# Mutations in a minibinder against a Pseudomonas immunity protein

The starting design was a helical minibinder of 79 residues, set against a Pseudomonas Immunity protein 30 domain-containing protein. All structures and binding effects were predicted from computer models, not measured.

Target sequence: MKSDALTDTLLKLENAFNDSGEGAVRRIDACIAEVAQLADPASIGPLLSLLDDEAEYDVVMYSLIHAAEHFADPVYVPALLAALPGLLEHSPRWAQVLFTRVLNSEPARLEMVRALREAAAAVKAAALELANSINQQSPEFLAKTMVILVAAQPAA

Starting design: MISEEEDKEIFKMARKLMKDFIKKGISYLEAFMLLTKILMEILEKYNLIDDDKEAMKFLERVGKFFLKNFEKLKKKLKK

Computed backbone of the complex, before any changes:
Amino acid sequence: MKSDALTDTLLKLENAFNDSGEGAVRRIDACIAEVAQLADPASIGPLLSLLDDEAEYDVVMYSLIHAAEHFADPVYVPALLAALPGLLEHSPRWAQVLFTRVLNSEPARLEMVRALREAAAAVKAAALELANSINQQSPEFLAKTMVILVAAQPAA
Amino acid sequence: MISEEEDKEIFKMARKLMKDFIKKGISYLEAFMLLTKILMEILEKYNLIDDDKEAMKFLERVGKFFLKNFEKLKKKLKK
């Protein structure tokens, strides 16, 4: 019972991603639901790490996102920030989707601003890179990204 | 806390800066970044905002002001 239930359940999910063919979406979604039922915040990083810009099924990518986002903002947002450097390296499209979804939610955006002030340099750099990319592609976000630019600056 | 008088003066300065940036031919994104930098310096120098939520709301107001006004001023000034 006290064995690493999260580890076992995440392994099932990873295996489901490797089992292509008929019913793959249904099997992956079922595994994601099992991970979500554990209600363990430690699942957020691993769930996000499975995002893949080259994924065959966008619908399961959104299932991963929704499972991670189910946690309250003070839990989800710091975990997302911690994952950003890796996401930018391996799945930059999904990193931008996740970041934009936070920018579009005022409570989540406030949590991001607060967490960025205390974040590691690599996390601040990732957030700045994403904010700059969004500004180049979608100038309508400038009001929302301005706060990120300020929060991610090195503090004295 | 930003007083009503300080708020008016900050936005008056922002508008003047946007006019100057337009006259100099500075790009939309460069003007935004310069305005952000100047406003950060003012907020820090005068210790105007102590609360993260207040700071976020203020900077979002500046961003909305910029979005609303930069292109309109550019058209009026016709470069």
């Amino acid at each position: 019972m006290k064995s690493d239930a999260l580890t076992d359940t995440l392994l099932k999910l990873e295996n489901a991603f490797n089992d292509s063919g008929e019913g793959a979406v249904r099997r992956i979604d079922a595994c994601i639901a099992e991970v979500a039922q554990l209600a363990d915040p430690a699942s957020i990083g691993p769930l996000l790490s499975l995002l893949d810009d080259e994924a065959e099924y966008d619908v399961v990518m959104y299932s991963l996102i929704h499972a991670a986002e189910h946690f309250a903002d003070p839990v989800y947002v710091p975990a997302l920030l911690a994952a950003l450097p890796g996401l930018l390296e391996h799945s930059p499209r999904w990193a931008q989707v996740l970041f934009t979804r936070v920018l579009n939610s005022e409570p989540a955006r406030l949590e991001m601003v607060r967490a960025l002030r205390e974040a590691a340099a690599a996390v601040k750099a990732a957030a700045l890179e994403l904010a700059n990319s969004i500004n180049q592609q979608s100038p309508e976000f400038l009001a929302k990204t301005m706060v990120i630019l300020v929060a991610a600056q090195p503090a004295a | 806390m930003i007083s009503e008088e300080e708020d008016k003066e900050i936005f008056k300065m922002a508008r003047k800066l946007m006019k100057d940036f337009i006259k100099k031919g500075i790009s939309y994104l460069e003007a935004f970044m310069l305005l952000t930098k100047i406003l950060m310096e003012i907020l820090e120098k005068y210790n105007l905002i102590d609360d993260d939520k207040e700071a976020m709301k203020f900077l979002e107001r500046v961003g909305k002001f910029f979005l609303k006004n930069f292109e309109k001023l550019k058209k009026k000034l016709k470069k």

The binder's second and third helices lay across a helical face of the target. Binder residues including Phe32, Met56, Leu59 and Phe66 covered a hydrophobic strip formed by the target's Leu142, Met146, Val147 and Val150. Alongside it, binder Asp52, Lys57 and Glu60 formed salt bridges with target Arg117, Glu106 and Arg109, respectively. Below, residues numbered above 100 belong to the target and all others to the binder.

## Round 1

With glycine in place of Glu60, the binder was predicted to be inferior to the starting design, which remained the working design. Glu60, in the third helix, had paired with target Arg109, despite lying near the like-charged Glu106. The mutant could not be placed reliably, perhaps because glycine offers no side chain and supports helices poorly.

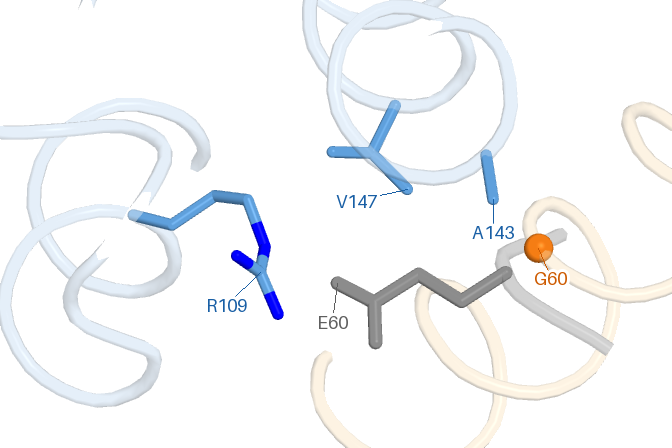
Glycine in place of Glu60 near target Arg109, Ala143 and Val147, with the old side chain gray, the new orange and target residues blue. In every panel, a dashed line is a polar contact in that particular model; the text goes by what most predictions agree on, which may be fewer bonds.

## Round 2

Threonine in place of Phe32 yielded a firmer predicted grip and was carried forward. This second-helix position kept target Leu142 but gave up Met146, which Leu39 now touched. Thr36 shifted from Met146 to Leu149 and Tyr28 reached Pro139, while Val62 and Leu67 lost hydrophobic contacts. The smaller side chain may have let the helix settle more comfortably.

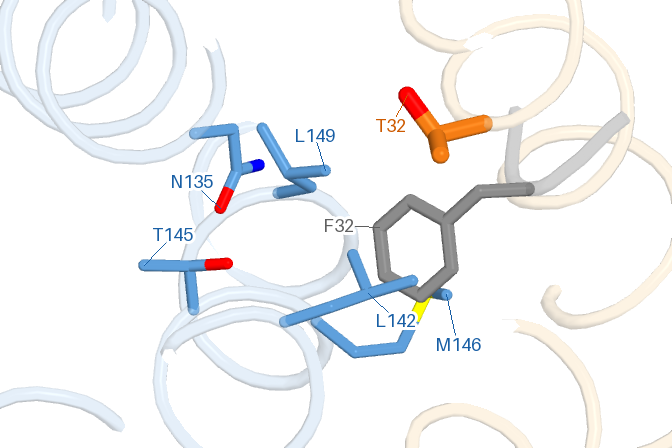
Threonine in place of Phe32, with target Leu142, Met146 and Leu149.

## Round 3

The form with phenylalanine in place of Leu35 and tyrosine in place of Met56 performed far worse than the working design in the predictions. Leu35 had grazed target Met146, while Met56 had nestled among Glu106, Arg109, Leu110 and Val147. No dependable binding arrangement emerged, and either rigid ring could have crowded the interface.

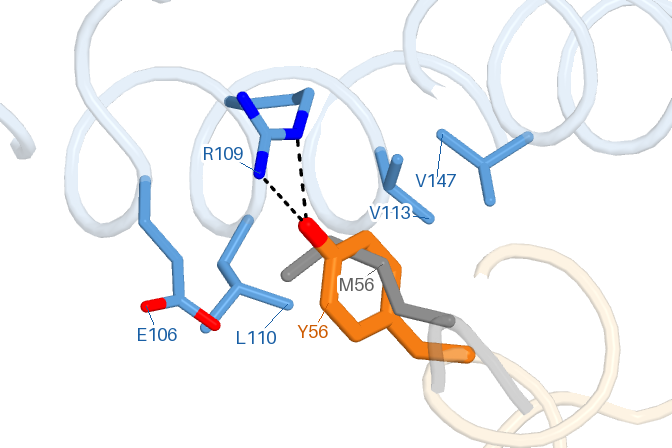
Tyrosine in place of Met56, with target Glu106, Arg109, Leu110 and Val147.

## Round 4

Threonine in place of Asp52, with isoleucine in place of Lys64, was predicted to be roughly affinity-neutral and was not kept. Position 52 traded salt bridges with target Arg114 and Arg117 for a hydrogen bond to Arg117 and packing extending to Leu110 and Val113. Position 64 still touched Ala143, and Glu60 exchanged its Arg109 salt bridge for contact with Ala143. Gains and losses may have balanced.

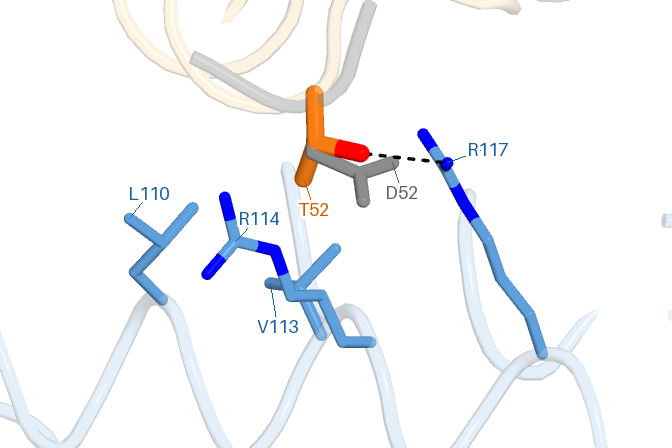
Threonine in place of Asp52, with target Leu110, Val113, Arg114 and Arg117.

## Round 5

With glutamate in place of Lys53 and isoleucine in place of Lys64, the binder was expected to prove inferior. Glu53 rested more fully on target Leu110 and Ile64 retained Ala143, but Leu39 lost Met146. These small shifts did not clearly explain the decline.

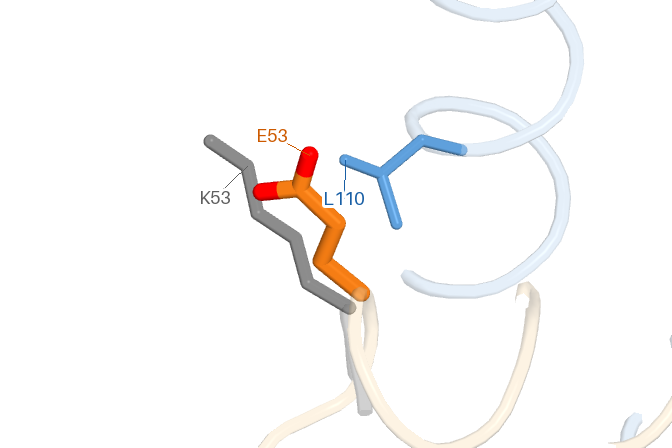
Glutamate in place of Lys53, with target Leu110.

## Round 6

Tryptophan in place of Phe21 and asparagine in place of Leu39 gave a binder predicted to hold the target more firmly, and both were retained. Position 21, in the first helix, had no lasting target contact before or after. Asn39 only brushed Met146, against which Leu39 had packed. Leu35 took up that contact and Leu67 regained Leu142, although Met33 lost Leu149. The benefit may have come from repacking and could not be assigned to either mutation.

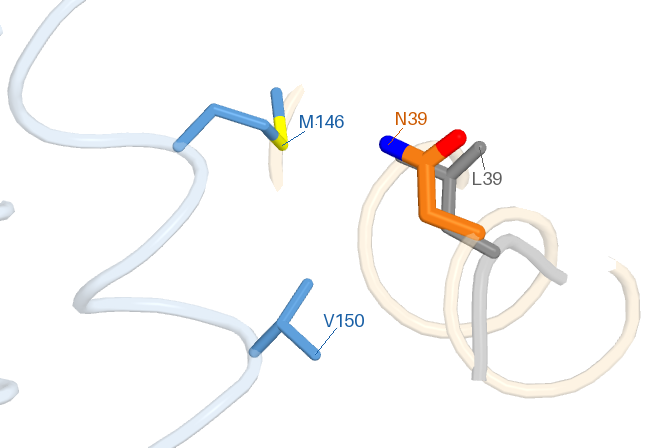
Asparagine in place of Leu39, with target Met146 and Val150.

## Round 7

The form with phenylalanine in place of Gly63 was computed to perform far worse than the working design. Gly63 had lain lightly against target Leu142 and Ala143, and the mutant found no convincing position. The third helix probably passed too close to the target here to admit a large side chain.

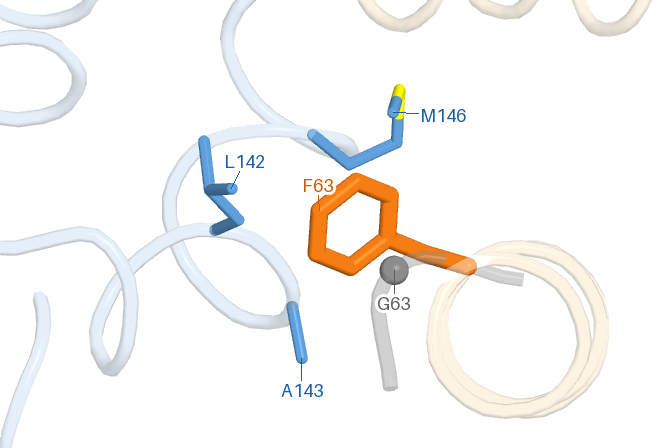
Phenylalanine in place of Gly63, with target Leu142, Ala143 and Met146.

## Round 8

Valine in place of Thr36 had little effect on predicted affinity and was not adopted. Both similarly shaped residues touched target Leu149, Val150 and Gln153, suggesting that the hydroxyl group mattered little.

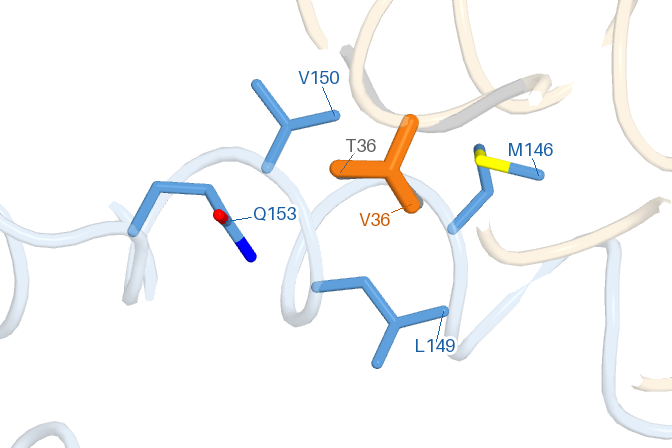
Valine in place of Thr36, with target Leu149, Val150 and Gln153.

## Round 9

Leucine in place of Met40 and methionine in place of Leu59 made an inferior binder in the models. Leu40 kept target Gln153 and added Val150, whereas Met59 kept Val147 and Val150 but lost Met146. A poorer fit at position 59 was plausible, though not tested separately.

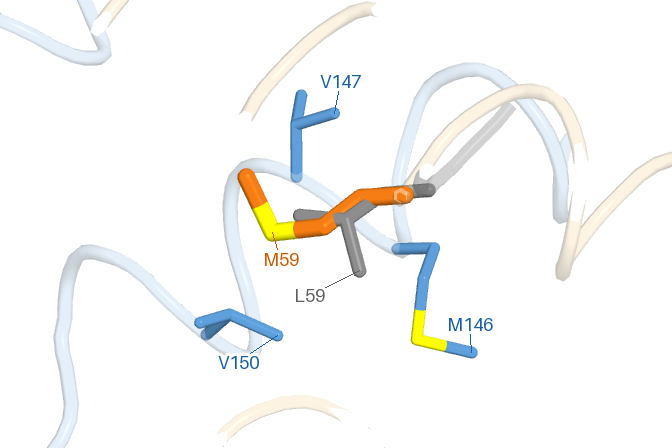
Methionine in place of Leu59, with target Met146, Val147 and Val150.

## Round 10

Alanine in place of Asp52 and glutamine in place of Leu67 yielded a far firmer predicted grip, and both entered the working design. Ala52 gave up the salt bridges to target Arg114 and Arg117 and merely skimmed them. Gln67 kept Pro139, Glu140 and Leu142, while Lys64 lost Ala143. The contacts did not explain the gain. Alanine may have steadied the third helix, or glutamine may have suited the partly polar edge near Glu140.

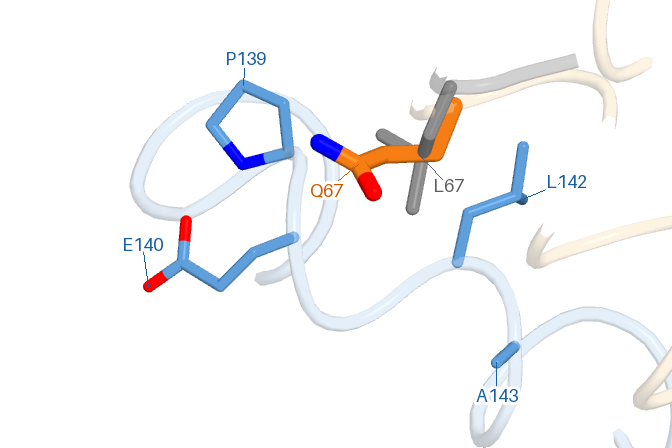
Glutamine in place of Leu67, with target Pro139, Glu140 and Leu142.

## Round 11

The form with tyrosine in place of Phe66 was predicted to perform worse than the working design. Both rings lay against target Leu142. The added hydroxyl may have been costly to accommodate in these hydrophobic surroundings.

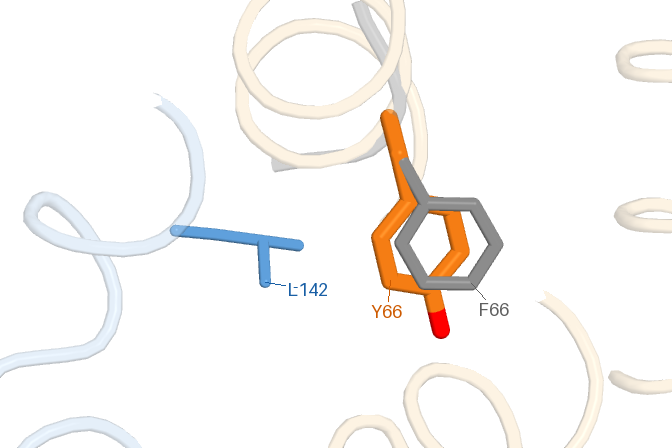
Tyrosine in place of Phe66, with target Leu142.

## Round 12

Glutamine in place of Leu29, with isoleucine in place of Met56, was predicted to be strongly affinity-reducing. Position 29 kept target Gln136 but moved from Asn135 to Asn132. Ile56 retained Leu110 and Val147 and gained Val113, but lost Glu106 and Arg109. Together with round 3, this suggested that methionine's flexible reach suited the site, although both replacements had companion mutations.

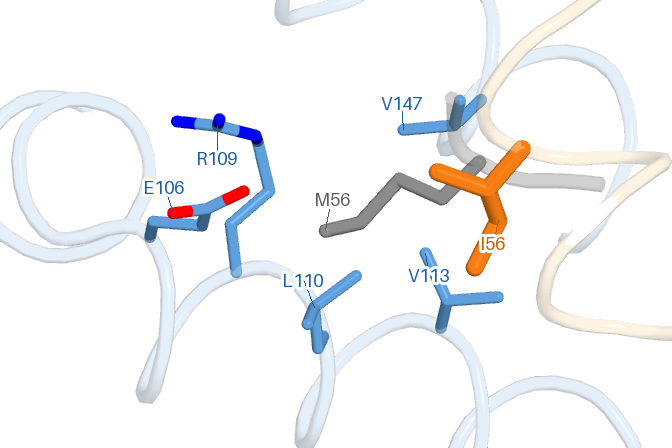
Isoleucine in place of Met56, with target Glu106, Arg109, Leu110, Val113 and Val147.

## Round 13

With glutamine in place of Lys37 and isoleucine in place of Leu59, the modelled binder proved inferior. Position 37 lost a faint contact with target Gln153, while Ile59 kept Met146, Val147 and Val150. Gln67 lost Leu142, although Glu60 reached Val147 and Lys64 regained Ala143. As in round 9, leucine's particular shape may have fitted best, but its contribution was not isolated.

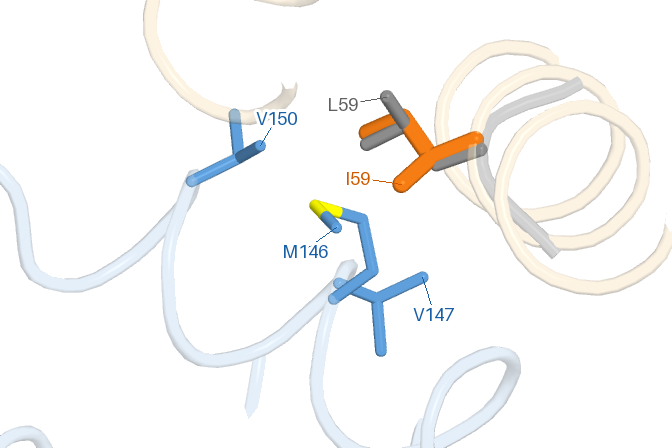
Isoleucine in place of Leu59, with target Met146, Val147 and Val150.

## Round 14

Glutamate in place of Lys53, this time alone, left the predicted grip about as firm and was not kept. Both residues leaned on target Leu110, though Met56 lost Glu106. Position 53 apparently tolerated either charge in this design.

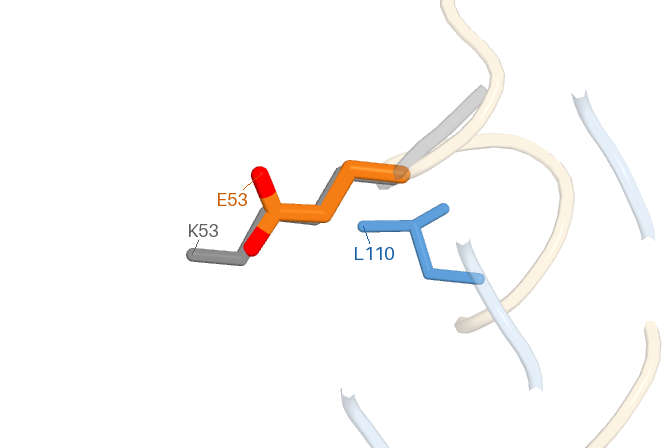
Glutamate in place of Lys53, with target Leu110.

## Round 15

The form with arginine in place of Thr32 and methionine in place of Asp50 fared far worse than the working design in the predictions. Thr32 had touched target Leu142, whereas Asp50, in a loop, had no persistent contact. The mutant's placement was uncertain. A long, charged residue beside the hydrophobic strip was the likelier cause, though the loop mutation could have contributed.

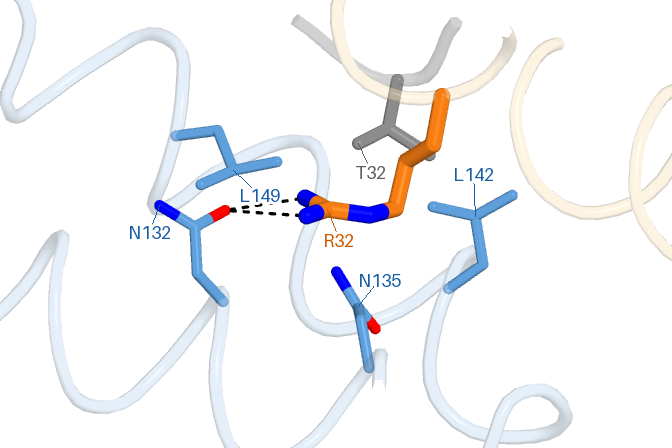
Arginine in place of Thr32, with target Asn135, Leu142 and Leu149.

## Round 16

Leucine in place of Ala55 was computed to be about affinity-neutral and was not adopted. The longer side chain reached target Val147, which alanine had not. Met56 and Leu59 already touched that residue, perhaps leaving little to gain.

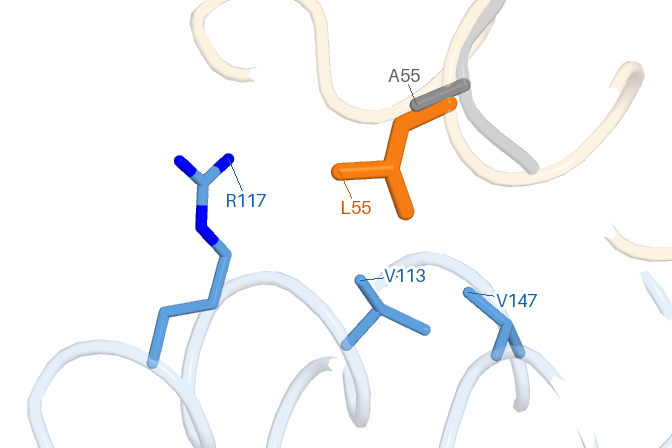
Leucine in place of Ala55, with target Val113, Arg117 and Val147.

## Round 17

With arginine in place of Lys37 and leucine in place of Glu60, the binder was expected to be inferior. Arg37 lost the glancing contact with target Gln153. Leu60 packed against Arg109, Ala143, Lys144 and Val147 but could form no salt bridge. Together with round 1, this suggested that glutamate suited this partly basic patch, although the bridge had been lost in round 4 without a net cost.

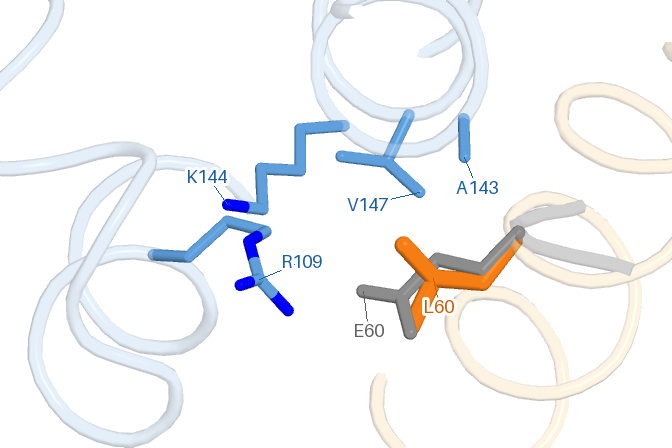
Leucine in place of Glu60, with target Arg109, Ala143, Lys144 and Val147.

## Round 18

Leucine in place of both Ile49 and Gly63 yielded a far weaker predicted grip. Ile49, in a loop, had grazed target Arg117, and Gly63 had skimmed Leu142, Ala143 and Met146. The models settled on no reliable arrangement. Crowding at position 63 would agree with round 7, though an effect of Leu49 was not excluded.

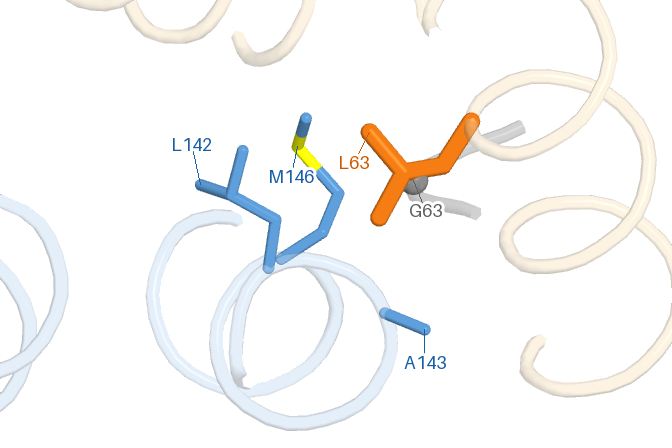
Leucine in place of Gly63, with target Leu142, Ala143 and Met146.

## The final design and the target's preferences

The best design was that of round 10, carrying Trp21, Thr32, Asn39, Ala52 and Gln67. It was predicted to bind far better than the start, with a confidently modelled interface.

Final design: MISEEEDKEIFKMARKLMKDWIKKGISYLEATMLLTKINMEILEKYNLIDDAKEAMKFLERVGKFFQKNFEKLKKKLKK

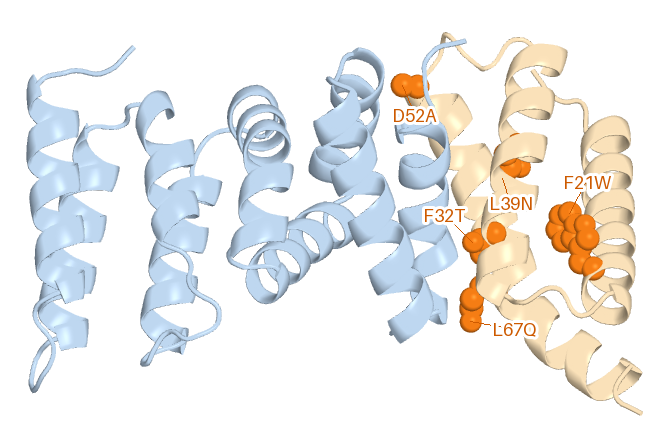
The final complex, with the target pale blue, the binder pale orange and side chains differing from the start as orange spheres.

The predictions favored close, uncrowded coverage of the target's hydrophobic strip. On the binder's third helix, this meant flexible Met56 between Leu110 and Val147, Leu59 against Met146, Val147 and Val150, and nonpolar Phe66 on Leu142, with glycine leaving clearance at position 63. On the second helix, small Thr32 met Leu142, Leu35 covered Met146, and either threonine or valine served at position 36. Tyr28 hydrogen-bonded to the backbone of target Pro139, while Leu29 rested on Asn135 and Gln136.

Around the strip, the predictions favored keeping Glu60 opposite target Arg109 and accepted either charge at position 53. Alanine at 52 with glutamine at 67 was preferred as a pair, even without the salt bridges to Arg114 and Arg117, as was tryptophan at 21 with asparagine at 39. They argued against bulk at positions 32 and 63, a hydroxyl on the ring at 66 and, less certainly, reshaping Met56 or Leu59.